Our target was the flavin prenyltransferase UbiX from Halobacteria: MKLIIGITGASGIQYGAALVRLLEQTDVESHLIISKNARYVMSIETDLQPSTIEERADVVHNPNDIGACIASGSFNFDGMIVCPCSMKTLGYMANGIGEGLIPRAADVCLKEGRDLLVVFRESPLSHTHVENMGKLSQAGAIVAPAAPGFYTDPESIDELIDEFAAKMLDRIGVEADELTRWEGH

The starting design was this 93-residue minibinder: SNDKYNILKDAYYQGGSVAMMEKVYDIVDFSKFTVEEVDILAKLLKEFKKLLEDDEEGLKFLFELLIKYINGEITVEELIEKIKEYIEEVKNN

Computed backbone of the complex, before any changes:
Amino acid sequence: MKLIIGITGASGIQYGAALVRLLEQTDVESHLIISKNARYVMSIETDLQPSTIEERADVVHNPNDIGACIASGSFNFDGMIVCPCSMKTLGYMANGIGEGLIPRAADVCLKEGRDLLVVFRESPLSHTHVENMGKLSQAGAIVAPAAPGFYTDPESIDELIDEFAAKMLDRIGVEADELTRWEGH
Amino acid sequence: SNDKYNILKDAYYQGGSVAMMEKVYDIVDFSKFTVEEVDILAKLLKEFKKLLEDDEEGLKFLFELLIKYINGEITVEELIEKIKEYIEEVKNN
Repeated sequence: MKLIIGITGASGIQYGAALVRLLEQTDVESHLIISKNARYVMSIETDLQPSTIEERADVVHNPNDIGACIASGSFNFDGMIVCPCSMKTLGYMANGIGEGLIPRAADVCLKEGRDLLVVFRESPLSHTHVENMGKLSQAGAIVAPAAPGFYTDPESIDELIDEFAAKMLDRIGVEADELTRWEGH
Repeated sequence: SNDKYNILKDAYYQGGSVAMMEKVYDIVDFSKFTVEEVDILAKLLKEFKKLLEDDEEGLKFLFELLIKYINGEITVEELIEKIKEYIEEVKNN
């Protein structure tokens, strides 16, 4: 199984980092793209460095390399997660604008009928943001907020992040049996 | 130009260096940067943020420098170099 993970410039870099870390524990081949804006947001909001996330991925792509293999419909991937997804990136994807590798790879997913999960973080939402989400949903993408639940009674922020990331992977077809089984309370 | 300077200034006075650094994200066009240049800038600004707590002269220097870059008066390479030089001056005092 091959998945593309796009990390863009919105709050919640930690969710994207957790996706890559959890995938490292599986047979899934991860292809990581960290946008330039995400690298900046990461430095403000976290103590993570891009290299910490990149070393856990199987393949790392330059966000400007629109000629990368993942930008071609002839290269087979099973799906893509954009997490966190900025409103800028969401707008590009909703309107078929391939500015950079992340929106380009997402466009390939949509036109080839591959799974695309968009995990956005923005509050409040404008009318335009909601319309763009509707366009993506109508095009076949799964649009989810970065809004972890508390049903599992997490005991730390790290646990909350990991459980949210595991649910996003399950939604894109990475089953919990491939991850360390979560134990309910 | 002057509008972008005031955006940075107003953000700083409303929410400190953190709010100001968030506004840098809104006004600086990273499309002209390489990945390596973004990583260097992000590291330098994080270090500058530590030094800028209560340093109004440093903040003015940074705002003016960013506006010069936005106006095309200096390159990305010059922007990075001048920030590095200022940090070294502050560290040596």

Let's begin with the site. It centred on a target helix carrying K36, N37, R39, Y40, V41, S43, I44 and E45, with target loop residues G9, T46, D47 and P63 around it. The binder met this surface with its second helix, its third helix and the loop between them.

Each mutant was compared with the best design so far, which I'll call the parent. All the structures and binding outcomes were computed, and none was measured.

## K46F

We started in the binder's third helix with K46F, and the predicted effect was negative. The lysine had formed a salt bridge with target D47 and hydrogen bonds to the backbone of target S43 and T46. The mutant could not be placed reliably on the target, so its contacts were unknown. A phenylalanine side chain has neither a charge nor a hydrogen-bond donor, which probably explained the loss. K46 stayed.

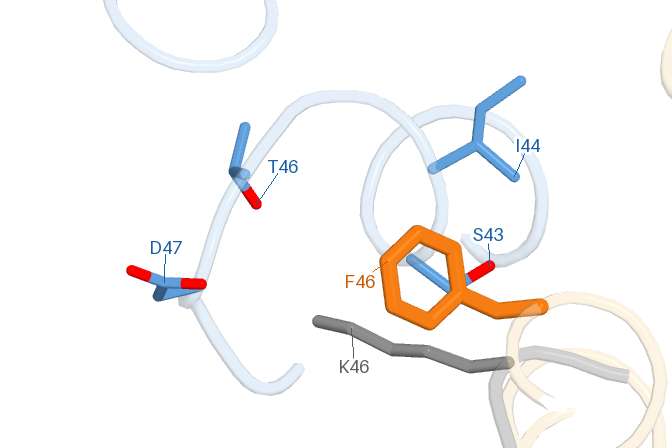
The binder's K46F swap, with the old side chain in gray, the new one in orange, and target S43, I44, T46 and D47 in blue. These views use one predicted model apiece and draw its polar contacts as dashes; some don't hold up in repeat predictions, and the text doesn't count them.

## F30Q

In the binder's connecting loop, F30Q was predicted to be tolerated, with no real gain. Glutamine kept the backbone hydrogen bond to target K36 but gave up the ring's contact with target Y40.

Other contacts shifted too. Binder V18 came to lie against target Y40 and V41, while binder M21 lost its backbone hydrogen bond to Y40. Binder Y25 moved its hydrogen bond from the target's G9 backbone to Y40 and lost touch with V41. The gains and losses may have cancelled, and the parent kept F30.

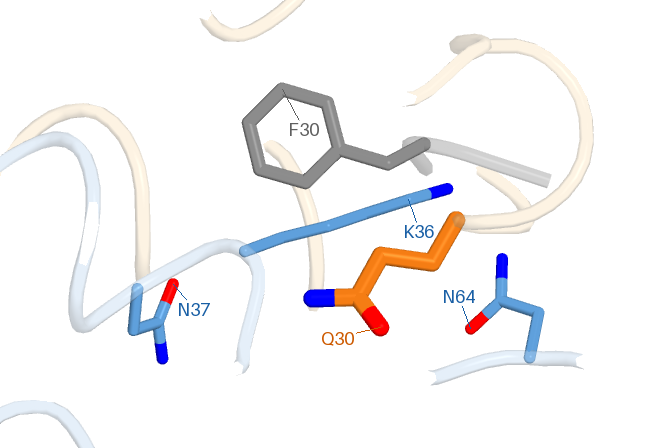
F30Q, with the old binder laid onto the new pose, beside target K36, N37 and N64.

## E22Y

With E22Y, in the binder's second helix, the modelled interaction got stronger. The glutamate had sat close to target E45, putting like charges together. Tyrosine instead donated a hydrogen bond to E45 and rested against both that residue and target I44. So a likely repulsion gave way to polar and nonpolar contacts, although this mutant alone could not tell us which mattered most. It became the parent.

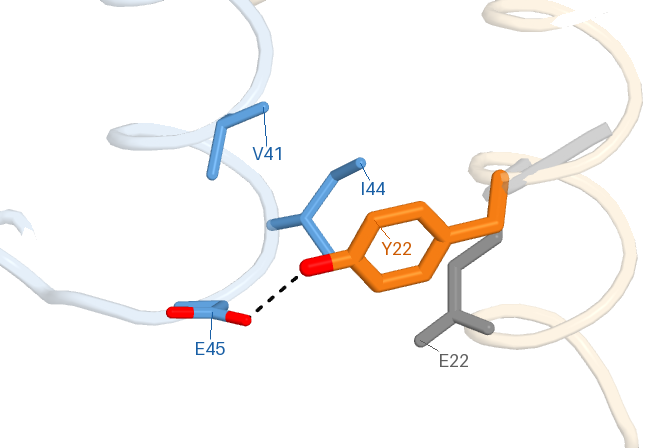
E22Y on the binder, with target V41, I44 and E45.

## D39E

Lengthening an acid in the binder's third helix, D39E, left the modelled interaction about where it was. Both side chains lay along target R39 and formed a salt bridge with it. Glutamate also reached target P50, to no evident benefit. Either length seemed able to supply the charge pairing, and D39 was retained.

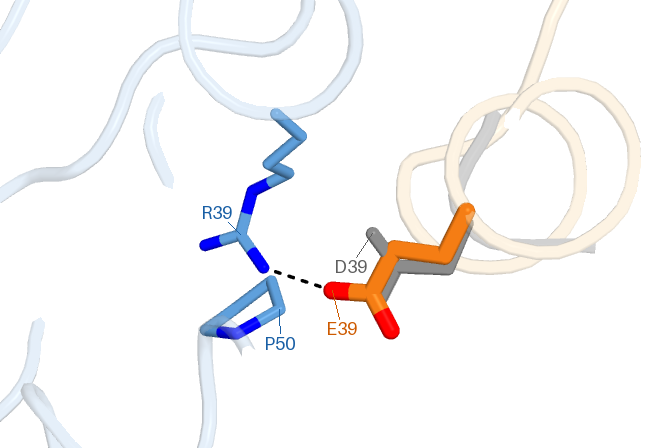
The D39E swap beside target R39 and P50.

## V35D

V35D, near the start of the same helix, was predicted to be severely damaging. The binder's valine had nestled among target K36, R39 and P63, whereas the mutant had no trustworthy bound arrangement. You might expect an acid to suit a neighbouring lysine and arginine. But those side chains also have long hydrocarbon stems, and together with proline they probably offered a nonpolar surface, where shielding an aspartate from water would be costly. The swap was dropped.

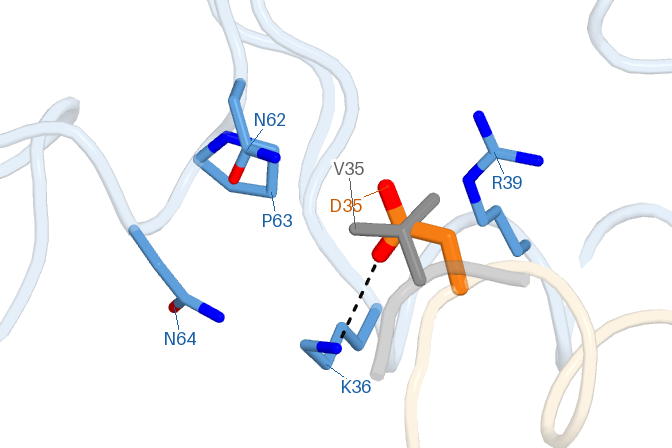
V35D among target K36, R39, N62, P63 and N64.

## F33Q

Back in the binder's loop, F33Q made the modelled interaction weaker. The backbone hydrogen bond from this position to target K36 survived, and the visible loss lay elsewhere, in the hydrogen bond from binder K46 to the backbone of target S43. The local contacts did not explain the result. Perhaps the phenylalanine helped hold the binder in shape; in any case, it remained.

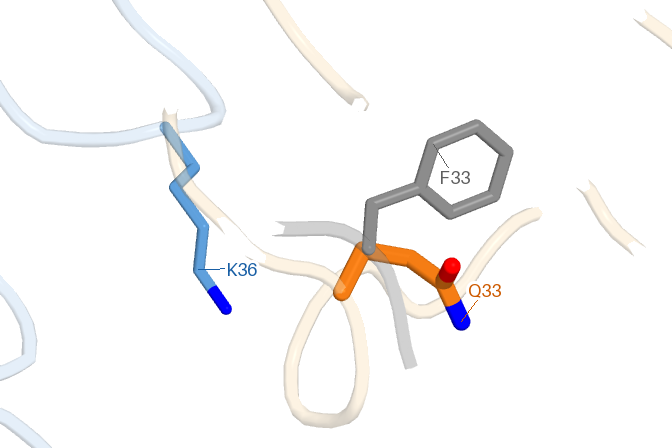
The binder's F33Q swap next to target K36.

## T34D

One residue along, T34D was predicted to be harmless, though no improvement. Threonine had only grazed target K36, and aspartate did the same. Placing an acid near that lysine produced no salt bridge, so the neutral outcome fitted a position on the fringe of the interface. The parent was unchanged.

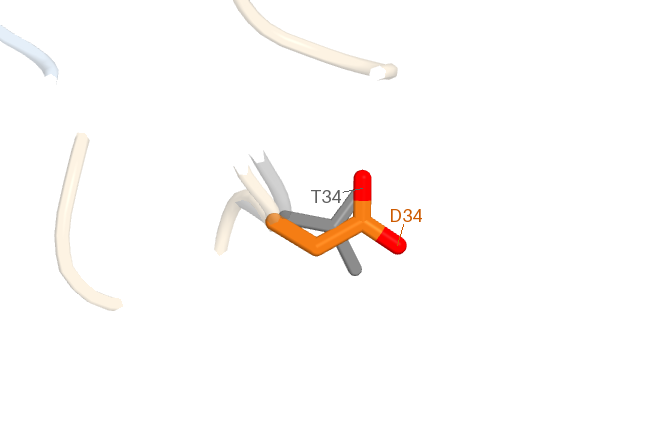
T34D in the binder's loop, with no target residue near enough to be drawn.

## Y22Q

Returning to binder position 22, Y22Q had a negative predicted effect. Glutamine still touched target I44, but it lost the tyrosine's contact with target E45, including the hydrogen bond. Since glutamine is also uncharged, this suggested that tyrosine had done more than relieve a repulsion. Y22 stayed in place.

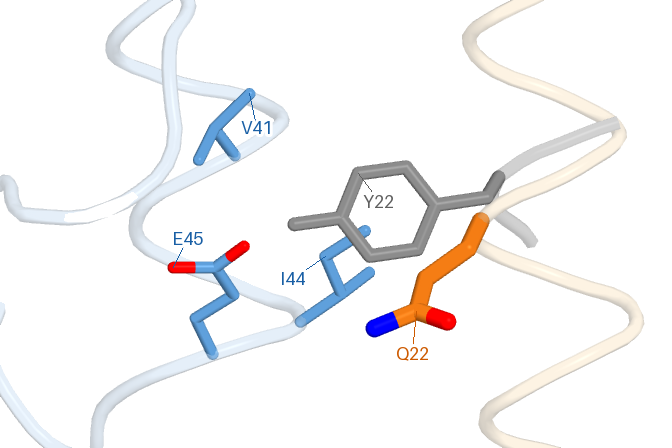
Y22Q facing target V41, I44 and E45.

## Y25F

Removing a hydroxyl from the binder's second helix with Y25F made little difference to the modelled interaction. The tyrosine had hydrogen-bonded to the backbone of target G9 and leaned on target N37, Y40 and V41. Phenylalanine lost that bond but touched all the same residues. The hydroxyl therefore looked dispensable, though the swap was not carried forward.

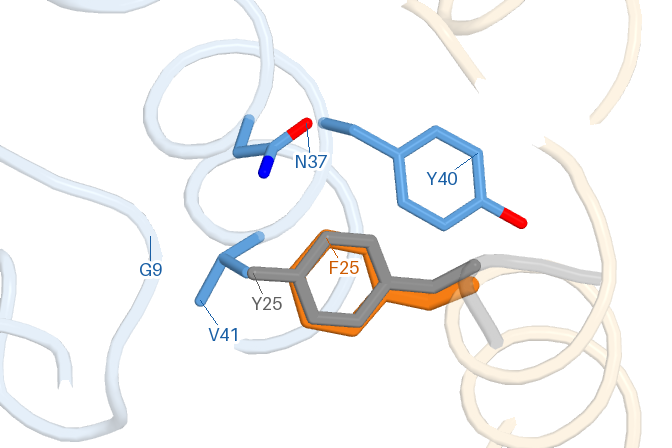
Y25F, shown with target G9, N37, Y40 and V41.

## Y25K

At the same position, Y25K was predicted to be advantageous. Lysine also gave up the hydrogen bond to target G9 and kept the contacts with target N37, Y40 and V41, presumably through its hydrocarbon stem. No new contact accounted for the gain. Its positive charge may have suited a region containing target E45, but no salt bridge appeared, so that was only a possibility. The parent now carried E22Y/Y25K.

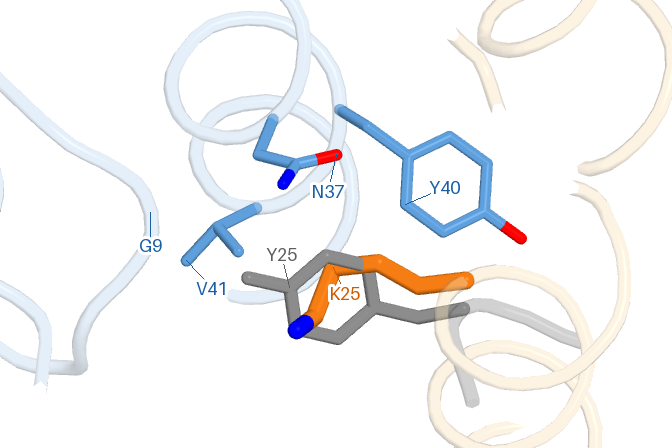
The binder's Y25K swap amid target G9, N37, Y40 and V41.

## A42F

A42F, in the binder's third helix, made the modelled interaction much weaker. Alanine had sat directly against target Y40, and phenylalanine touched both Y40 and target R39. Elsewhere, binder M21 gained contact with Y40, binder V38 met R39, and binder K25 hydrogen-bonded to the backbone of target G9.

Notice that these additions did not make a better design. Binder L45 lost its contact with Y40, suggesting that the bulky ring had disturbed a close fit around the target's tyrosine. Alanine was kept.

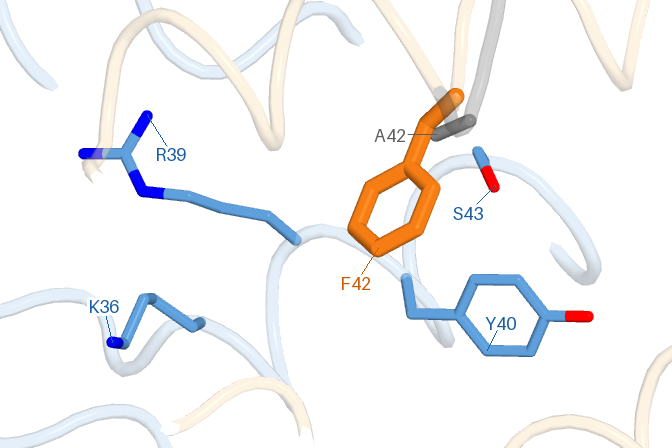
A42F alongside target K36, R39, Y40 and S43.

## Y22F

Taking the hydroxyl off binder Y22, with Y22F, was predicted to be harmful. In this parent the tyrosine lay across target V41, I44 and E45, and phenylalanine covered the same residues. What disappeared was the hydrogen bond to E45, and a new backbone hydrogen bond from binder A42 to target S43 evidently did not compensate. Together with Y22Q, this pointed to the value of a donor that could reach E45. The parent held on to its tyrosine.

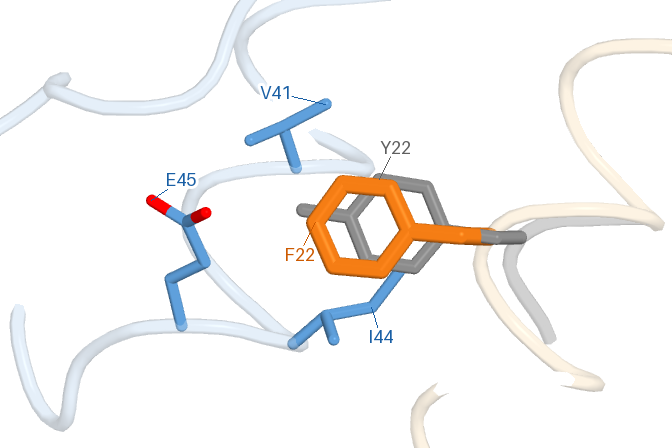
Y22F against target V41, I44 and E45.

## A42L

For A42L, the predicted effect was strongly negative. The binder's leucine reached beyond target Y40 to R39 and S43, while binder M21 and V38 again picked up contacts with Y40 and R39, respectively. Once more, binder L45 parted from Y40, and this time binder K46 also lost its hydrogen bonds to the backbone of target S43 and T46. Bulk seemed to be the difficulty, whether aromatic or aliphatic, and the swap was discarded.

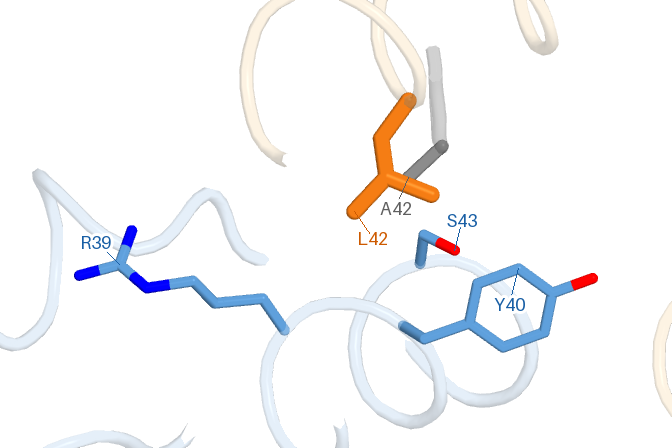
The A42L swap with target R39, Y40 and S43.

## I7Q

Over in the binder's first helix, I7Q was predicted to be helpful. Neither isoleucine nor glutamine made any consistent contact with the target, so the interface offered no explanation. An indirect effect on the binder's own structure was possible but not established. This mutant became the parent, carrying I7Q/E22Y/Y25K.

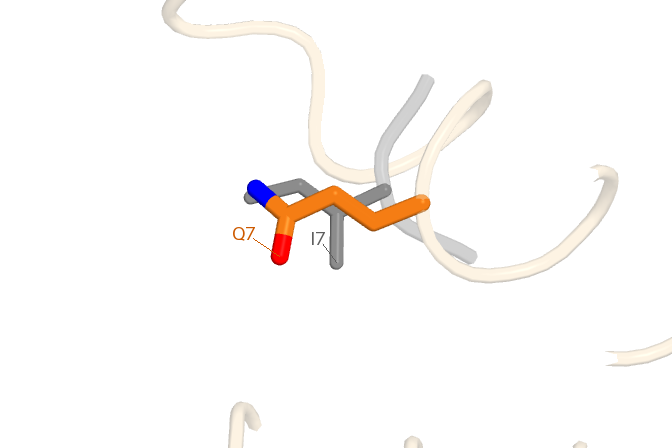
I7Q on the binder, with no target residue close enough to appear.

## A42P

With proline at binder position 42, A42P, the modelled interaction got weaker. Proline kept alanine's contact with target Y40 and added one with target S43. However, binder L45 again lost Y40, and binder K46 lost both its hydrogen bond to the backbone of target T46 and its salt bridge with target D47. Proline lacks the backbone hydrogen that a helix normally uses, so it may have distorted the turn leading to those binder residues. A42 remained.

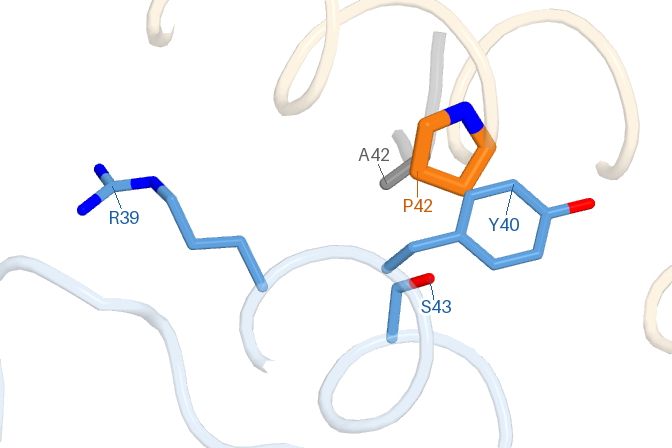
A42P near target R39, Y40 and S43.

## What this target wanted

The best design overall carried I7Q/E22Y/Y25K. Its interface was predicted with confidence, and its modelled interaction was far stronger than that of the starting design.

Here is its sequence: SNDKYNQLKDAYYQGGSVAMMYKVKDIVDFSKFTVEEVDILAKLLKEFKKLLEDDEEGLKFLFELLIKYINGEITVEELIEKIKEYIEEVKNN

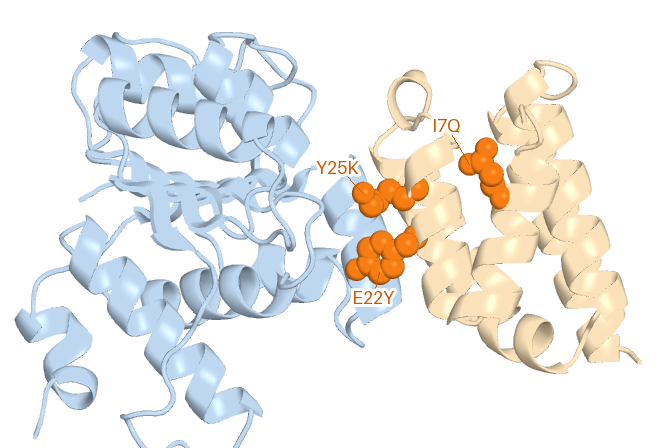
The whole final complex, with the target in pale blue, the binder in pale orange, and the side chains changed by I7Q/E22Y/Y25K as orange spheres.

So what should you take away? The predictions favored a close fit around target Y40, supplied by binder M21, V24, K25, F30, A42 and L45. Position 42 did best small and helix-friendly, since every replacement tried for alanine separated L45 from Y40, even while adding other contacts.

On the binder's second helix, they favored tyrosine at 22, with a ring to cover target V41 and I44 and a hydroxyl for E45. At 25 they preferred lysine to either aromatic residue tried. On the third helix, they favored nonpolar valine at 35, lysine at 46 opposite target D47, and accepted either acid at 39 opposite target R39. The binder's loop held target K36 through its backbone and tolerated the swaps at 30 and 34, though 33 did better as phenylalanine. Away from the interface, glutamine was preferred at binder position 7, for reasons unknown.

The things to avoid in the binder, on these predictions, were bulk or proline at 42, an acid at 22 or 35, and giving up the polar contacts of Y22 and K46.